User: The target is the ascorbate-specific PTS system EIIA component from Bacillales: MLHELITRDTIVLKEEVRNWKEAIQYASEPLLKKGWIEPEYVKAMIHIIETLGPYVVLTPHVAIAHARPDAGVNRLSMSLLRLKKSVSFGRGQEVHLIIILAAIDQKLHLHALSDLSQLLSEEKNIERMIHTEKIEEIEELIHQYSRKQCN

The starting minibinder is: MKKPITPEEIIEIIARHSRKIRYPDDDEAKKNLKILFGLLYMIAKIFDMDKEEFEELMEEFTEIYLENQ

Co-folded model of the target and the binder:
């Protein structure tokens, strides 16, 4: 469930960062504090971004970072950093939302990724997450897109 | 030694499984598929998947995608 992975404890709201490496570091902080990832995993993600470049930006404004679990993943986890002012990921790509994915195997929680994709497919959701002053609004959107049971 | 899946094989496998869904004609549905293709491509590259591994991944994603329609 997406809402079990991206929680209030793993959502980070900031005004801005200096560069995309700092964005990855800030986005990783909640997972590092919980011991769910190791510092080596942060280094691995930065290396992947330097190597793959264009693939980490999923859609305008949004990047996802992940690496192999043997680089230092102790628990399946995700975090979200929201920047009010964008940061450049190079090649004209400006990003406000940085998602960390720490998967424990090659088959992540595919339901969570499908839910995330649906959330991100609506521009108004992205705009709302970028501009909100309330972490609760981000939590509500995530809950809305997490495999809801029929009423 | 396994052979990593090629971009051409990724596209072919995605196209085959996409036949199980109605071709999207609205911008939101097209964007959702584009995001999903990007995620699947990153997973394939990060985990050095072969063709058979990617086929299994794609089957599972297609089932989840149809559940969410």
């Amino acid at each position: 469930m997406l809402h079990e992975l991206i929680t209030r404890d793993t959502i980070v709201l900031k005004e801005e960062v200096r560069n995309w490496k700092e964005a990855i570091q800030y986005a990783s902080e909640p997972l590092l504090k919980k011991g769910w990832i190791e510092p080596e995993y942060v280094k691995a993600m930065i290396h992947i971004i330097e190597t793959l470049g264009p693939y980490v930006v999923l859609t305008p404004h949004v990047a996802i970072a992940h690496a192999r679990p043997d680089a230092g993943v102790n628990r399946l986890s995700m975090s979200l950093l929201r920047l009010k002012k964008s940061v450049s990921f190079g090649r004209g790509q400006e990003v406000h939302l940085i998602i960390i994915l720490a998967a424990i195997d090659q088959k992540l929680h595919l339901h969570a990724l499908s839910d995330l994709s649906q959330l991100l497919s609506e521009e108004k959701n992205i705009e709302r997450m970028i501009h909100t002053e309330k972490i609760e609004e981000i939590e509500e959107l995530i809950h809305q897109y997490s495999r809801k049971q029929c009423n | 030694m396994k052979k990593p899946i090629t971009p051409e094989e990724i596209i072919e496998i995605i196209a085959r499984h996409s036949r199980k869904i109605r071709y999207p004609d609205d911008d939101e549905a097209k964007k959702n598929l584009k995001i999903l293709f990007g995620l699947l491509y990153m997973i394939a590259k990060i985990f050095d998947m072969d063709k058979e591994e990617f086929e299994e991944l794609m089957e599972e994603f297609t089932e989840i995608y149809l559940e969410n329609q």

How does it sit?

Expert: All structures and binding effects here are computed predictions, not measurements. The binder's second helix lays Ile35, Leu39 and Met42 across a largely nonpolar target surface including Tyr55, Leu58 and Leu120, while its Ile46 and Phe47 reach the target loop from His66 to Pro69. The third helix covers target Leu110. Salt bridges join binder Lys31 to target Glu123, and binder Glu56 and Glu60 to target Lys107. This design is our first reference, the best so far, on which each candidate is built.

User: What does glycine in place of the binder's Asp48 do?

Expert: The ranking is about the same, so the reference stays. Either loop residue only grazes target Arg68. The salt bridge from binder Glu56 to target Lys107 disappears, apparently at little cost.

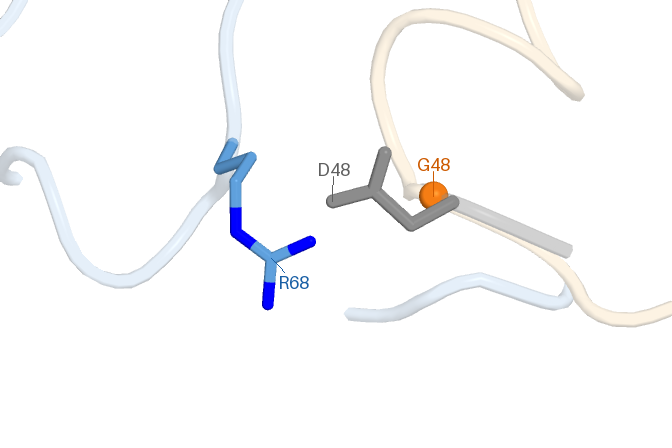
Glycine in place of Asp48 near target Arg68, with the old side chain gray, the new residue orange and the target blue. Throughout, dashed lines are the polar contacts of just the one model drawn; the text follows the consensus of the predictions, so the two can differ.

User: And asparagine in place of Lys31, with methionine in place of Tyr41?

Expert: Predicted affinity holds steady, and neither swap is kept. Asn31 trades lysine's links to target Thr59 and Glu123 for a hydrogen bond to the backbone of target Ser121. Met41 loses tyrosine's contact with target Tyr55.

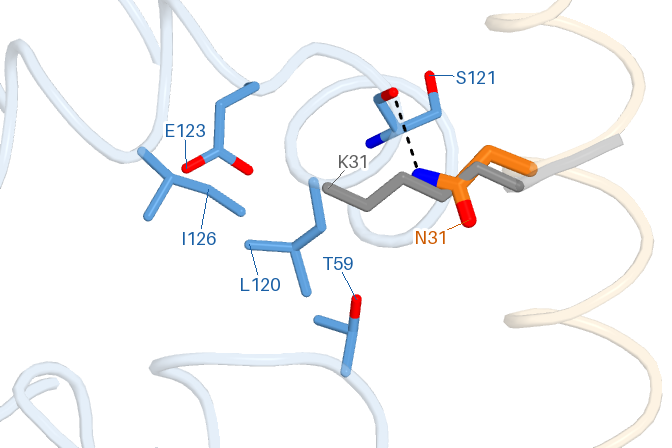
Asparagine in place of Lys31, near target Thr59, Ser121 and Glu123.

User: What about threonine in place of Lys31, histidine in place of Ile46 and leucine in place of Phe47?

Expert: That combination is expected to hurt and is dropped. No reliable binding arrangement emerges, so the new contacts are unknown. Disturbing the snug fit of binder Ile46 and Phe47 against the target's His66 loop is one possible cause.

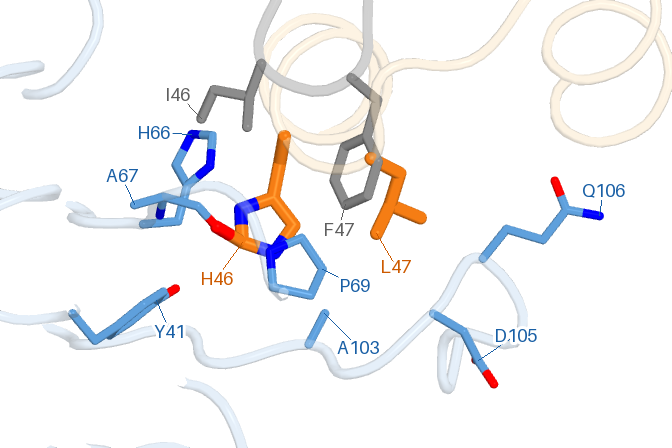
Histidine in place of Ile46 and leucine in place of Phe47, near target His66, Pro69 and Gln106.

User: Suppose we put phenylalanine in place of Leu39, and aspartate in place of both Glu56 and Glu60?

Expert: The candidate ranks level with the reference, which stands. Phe39 keeps leucine's contacts with target Leu58 and Ile64 and adds Leu113, suggesting room for a larger nonpolar group. Of the shortened acids, only Asp60 still pairs with target Lys107.

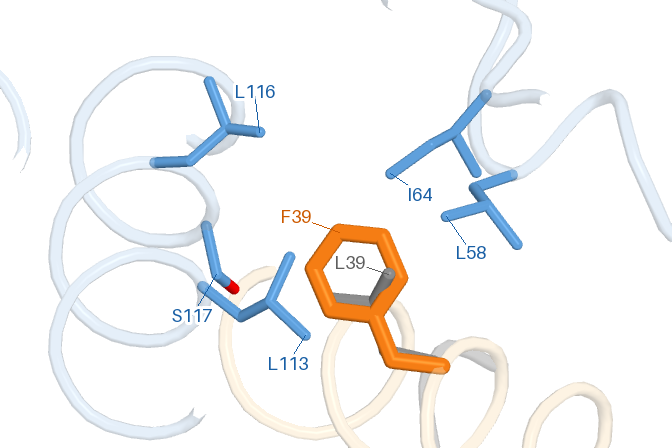
Phenylalanine in place of Leu39, among target Leu58, Ile64 and Leu113.

User: How does threonine in place of the binder's Ile64 fare?

Expert: The modelled interaction is essentially unchanged, so isoleucine stays. It rests on target Leu110 and His111, which the smaller threonine hardly reaches. That packing seems to contribute little.

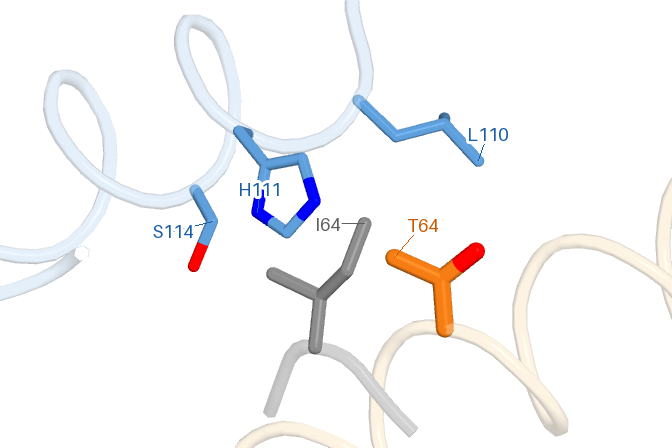
Threonine in place of Ile64, near target Leu110, His111 and Ser114.

User: And leucine in place of Met49?

Expert: It ranks about equally and is not adopted. Leucine mostly gives up methionine's contact with target Gln106. Elsewhere, binder Phe61 and Tyr65 meet target Ser114 while binder Lys31 leaves target Thr59, perhaps an even trade.

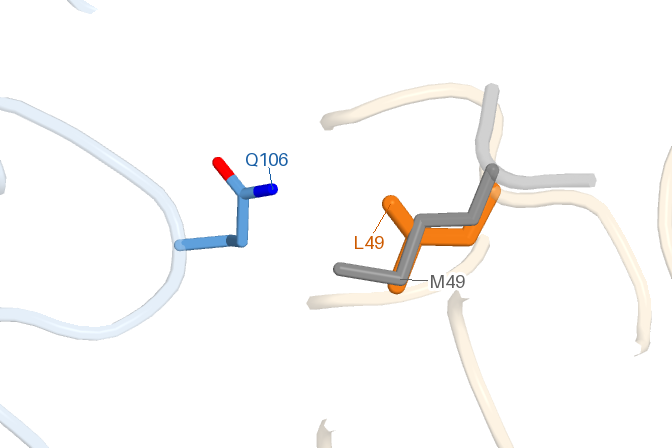
Leucine in place of Met49, beside target Gln106.

User: What about lysine in place of Tyr41, phenylalanine in place of Leu57 and asparagine in place of Glu60?

Expert: This is a predicted loss, and the reference stays. Phe57 still covers target Leu110, but Lys41 lets go of target Tyr55, and neutral Asn60 forfeits the salt bridge to target Lys107. Binder Lys31 also loses target Thr59 and Glu123. These losses may add up, though no swap can be singled out.

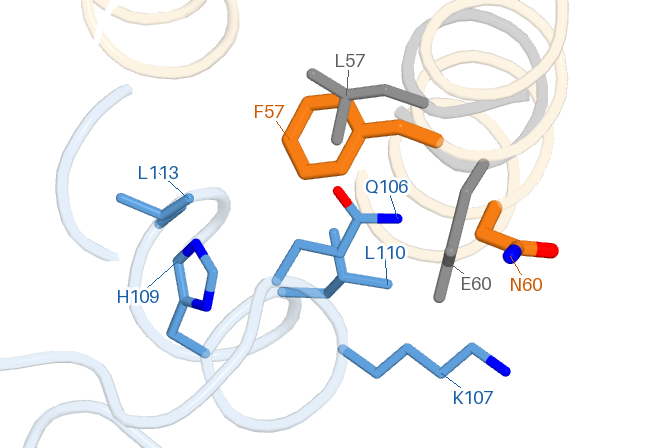
Phenylalanine in place of Leu57 and asparagine in place of Glu60, near target Lys107 and Leu110.

User: Does valine in place of Ile43 matter?

Expert: Predicted affinity hardly moves, and isoleucine remains. Both side chains merely brush target His66 and Leu113, so trimming one carbon probably removes little packing.

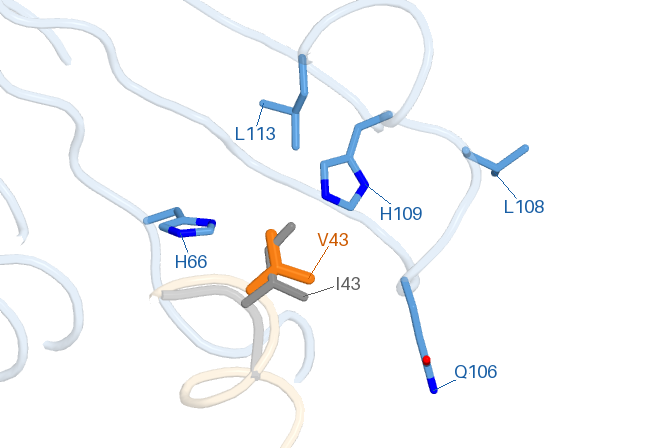
Valine in place of Ile43, near target His66, His109 and Leu113.

User: And lysine in place of Leu39, with leucine in place of Ile43?

Expert: The candidate ranks far lower and is discarded. The prediction finds no dependable placement for it. Binder Leu39 lies against target Leu58 and Ile64, so burying a charge there is the likely problem, although Leu43 may contribute.

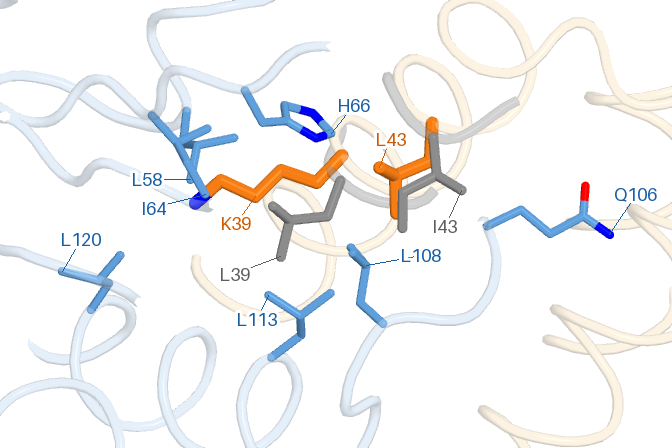
Lysine in place of Leu39 and leucine in place of Ile43, laid onto the reference's pose near target Leu58, Ile64 and His66.

User: What happens with proline in place of Met42?

Expert: The modelled interaction gets stronger, making this the new reference. Methionine touches target Tyr55, Val56 and Ile64, whereas proline meets target His66. Binder Leu39, Ile43 and Phe61 gain contacts with target Ser117, His109 and Ser114, respectively. Binder Glu28 also leaves the like-charged target Glu122. Proline usually strains a helix, but here its compact ring may let the binder settle differently.

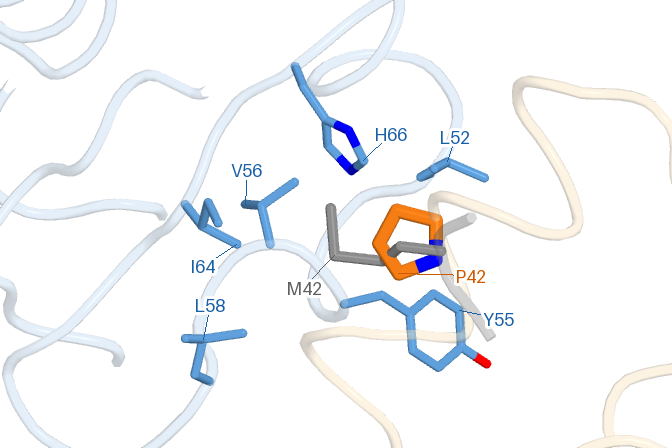
Proline in place of Met42, near target Tyr55, Val56 and His66.

User: How about leucine in place of Ile35?

Expert: No real change is predicted, so the reference holds. Leucine keeps isoleucine's contacts with target Ser117, Leu120 and Ser121 and adds Leu58. The site seems to accept either shape.

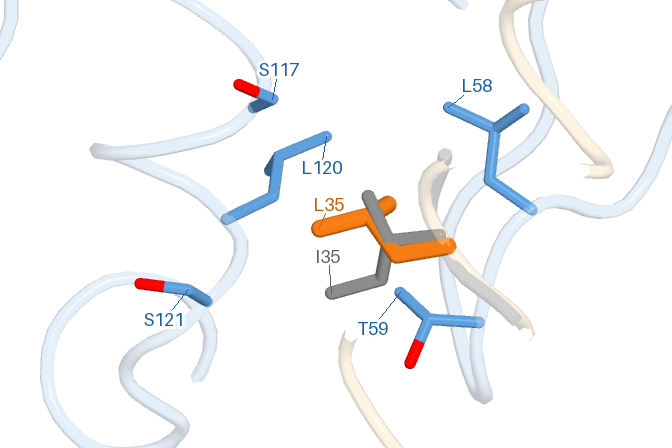
Leucine in place of Ile35, near target Leu58, Ser117 and Leu120.

User: And isoleucine in place of Leu39, tryptophan in place of Phe47 and alanine in place of Asn68?

Expert: Together they are expected to help, and all are carried forward. Trp47 keeps phenylalanine's contacts with target Pro69, Asp105 and Gln106, adds Arg68 and Leu108, and hydrogen-bonds to His66. Ile39 shifts from target Leu58 toward Leu113, while Ala68 gives up hydrogen bonds to target Ser114 and Asp115. Tryptophan's broad ring and NH donor offer a plausible explanation, but its effect is not isolated.

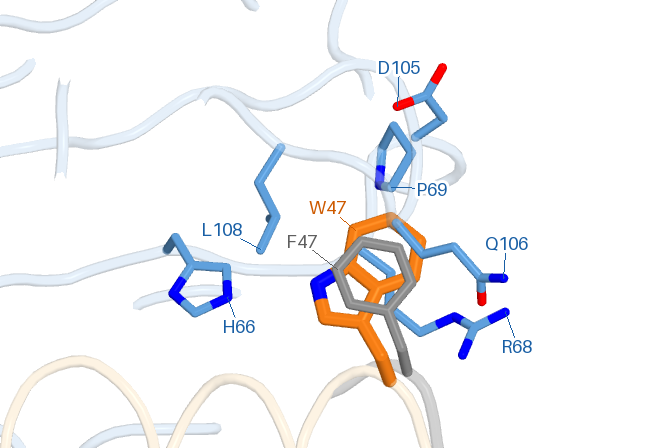
Tryptophan in place of Phe47, among target His66, Arg68, Pro69 and Leu108.

User: What about tryptophan in place of Ile35, with histidine in place of Glu60?

Expert: Predicted affinity is much lower, so both are dropped. Trp35 leaves target Ser117 and spreads to Leu58, Thr59, Val62 and Ile126, while His60 stays on target Leu110. Wider contact does not ensure a better fit: the ring may crowd its site, or histidine may be responsible.

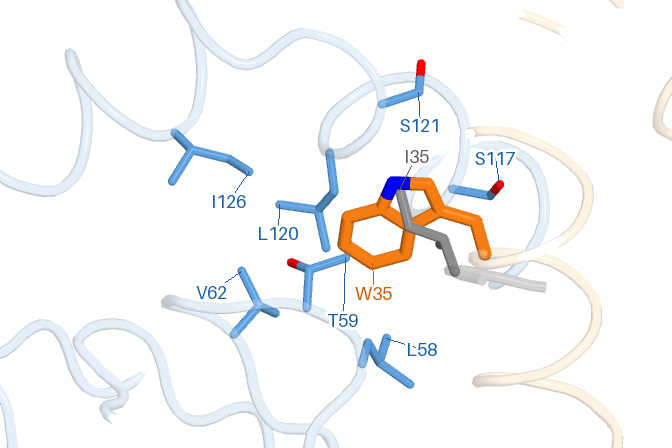
Tryptophan in place of Ile35, near target Leu58, Val62, Leu120 and Ile126.

User: And histidine in place of Lys34, with tyrosine in place of Lys45?

Expert: The modelled interaction gets weaker, and the reference stays. His34, like lysine, only skims target Leu58. Tyr45 gains packing on target Leu52, but binder Ile43 and Trp47 both lose target Leu108, which may matter more.

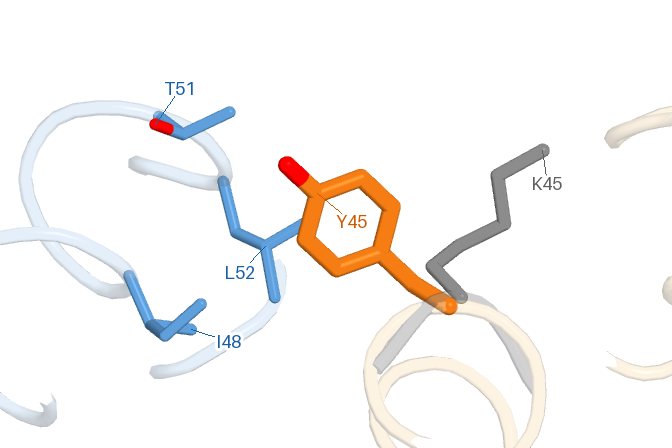
Tyrosine in place of Lys45, near target Ile48, Thr51 and Leu52.

User: What of leucine in place of Ile35, with methionine in place of Phe37?

Expert: This is a predicted gain, and it becomes the reference. Leu35 extends isoleucine's contacts to target Leu58 and Thr59, while Met37 loses phenylalanine's contact with target Tyr55. Leu35 alone is neutral on the earlier reference, so the gain could come from Met37, the pairing or the changed surroundings. The contacts do not settle it.

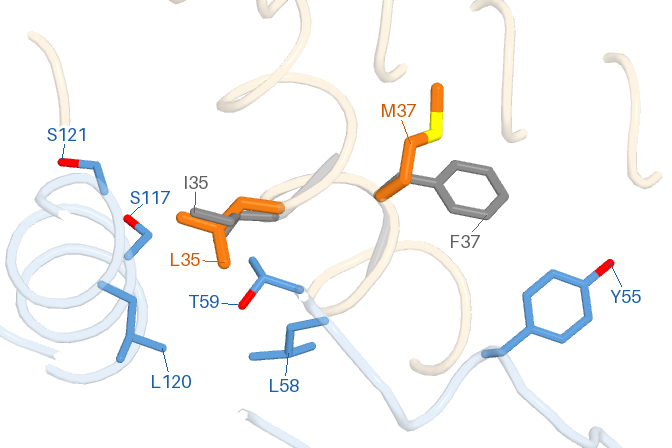
Leucine in place of Ile35 and methionine in place of Phe37, near target Tyr55, Leu58 and Thr59.

User: And tyrosine in place of Asn32, alanine in place of Tyr41 and methionine in place of Ile46?

Expert: They are expected to hurt substantially, and none is kept. Tyr32, like asparagine, scarcely meets the target. Ala41 abandons target Tyr55, which Met46 now reaches alongside isoleucine's old partners. Binder Trp47 loses its hydrogen bond to target His66, and binder Lys31 its salt bridge to target Glu123. Repacking near His66 may be costly, but the swaps cannot be separated.

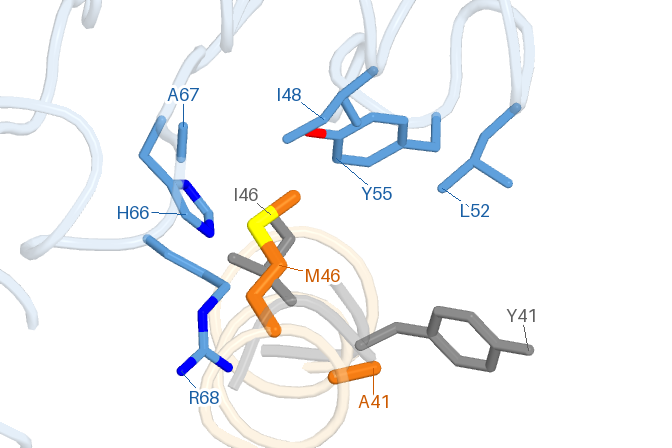
Methionine in place of Ile46 and alanine in place of Tyr41, near target Ile48, Tyr55 and His66.

User: Which design is best overall?

Expert: The one carrying Leu35, Met37, Ile39, Pro42, Trp47 and Ala68. It ranks far higher than the start, with a confidently predicted interface: MKKPITPEEIIEIIARHSRKIRYPDDDEAKKNLKLLMGILYPIAKIWDMDKEEFEELMEEFTEIYLEAQ

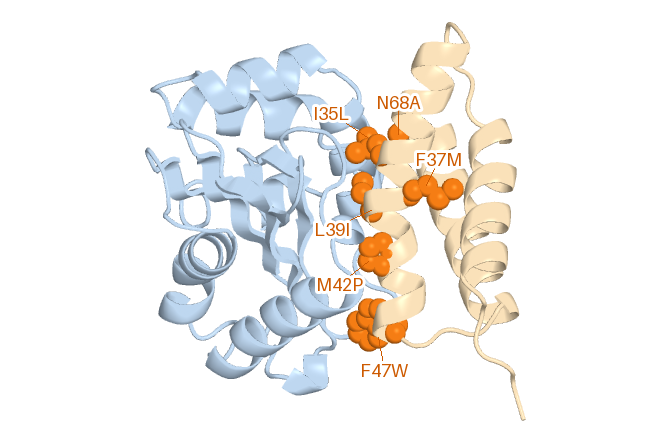
The final complex, target pale blue and binder pale orange, with side chains that differ from the start as orange spheres.

User: So what does this target want from a binder?

Expert: The predictions favor a nonpolar face on the second helix. Binder positions 35 and 39 suit leucine or isoleucine against target Leu58, Leu113, Ser117 and Leu120. Compact proline is preferred to methionine at 42, where it finally sits with binder Tyr41 against target Tyr55. Binder Ile46 covers target Ile48, His66 and Ala67, and Trp47 supplies a broad ring and a hydrogen bond between target His66 and Leu108. On the third helix, Leu57, Phe61 and Ile64 cover the target stretch from Leu110 to Ser114.

Individual salt bridges look less important, as do binder positions 48 and 49. The predictions argue against a charge at binder position 39, tryptophan at 35, replacing Ile46, and loosening Trp47's hold, though each warning comes from swaps made in combination.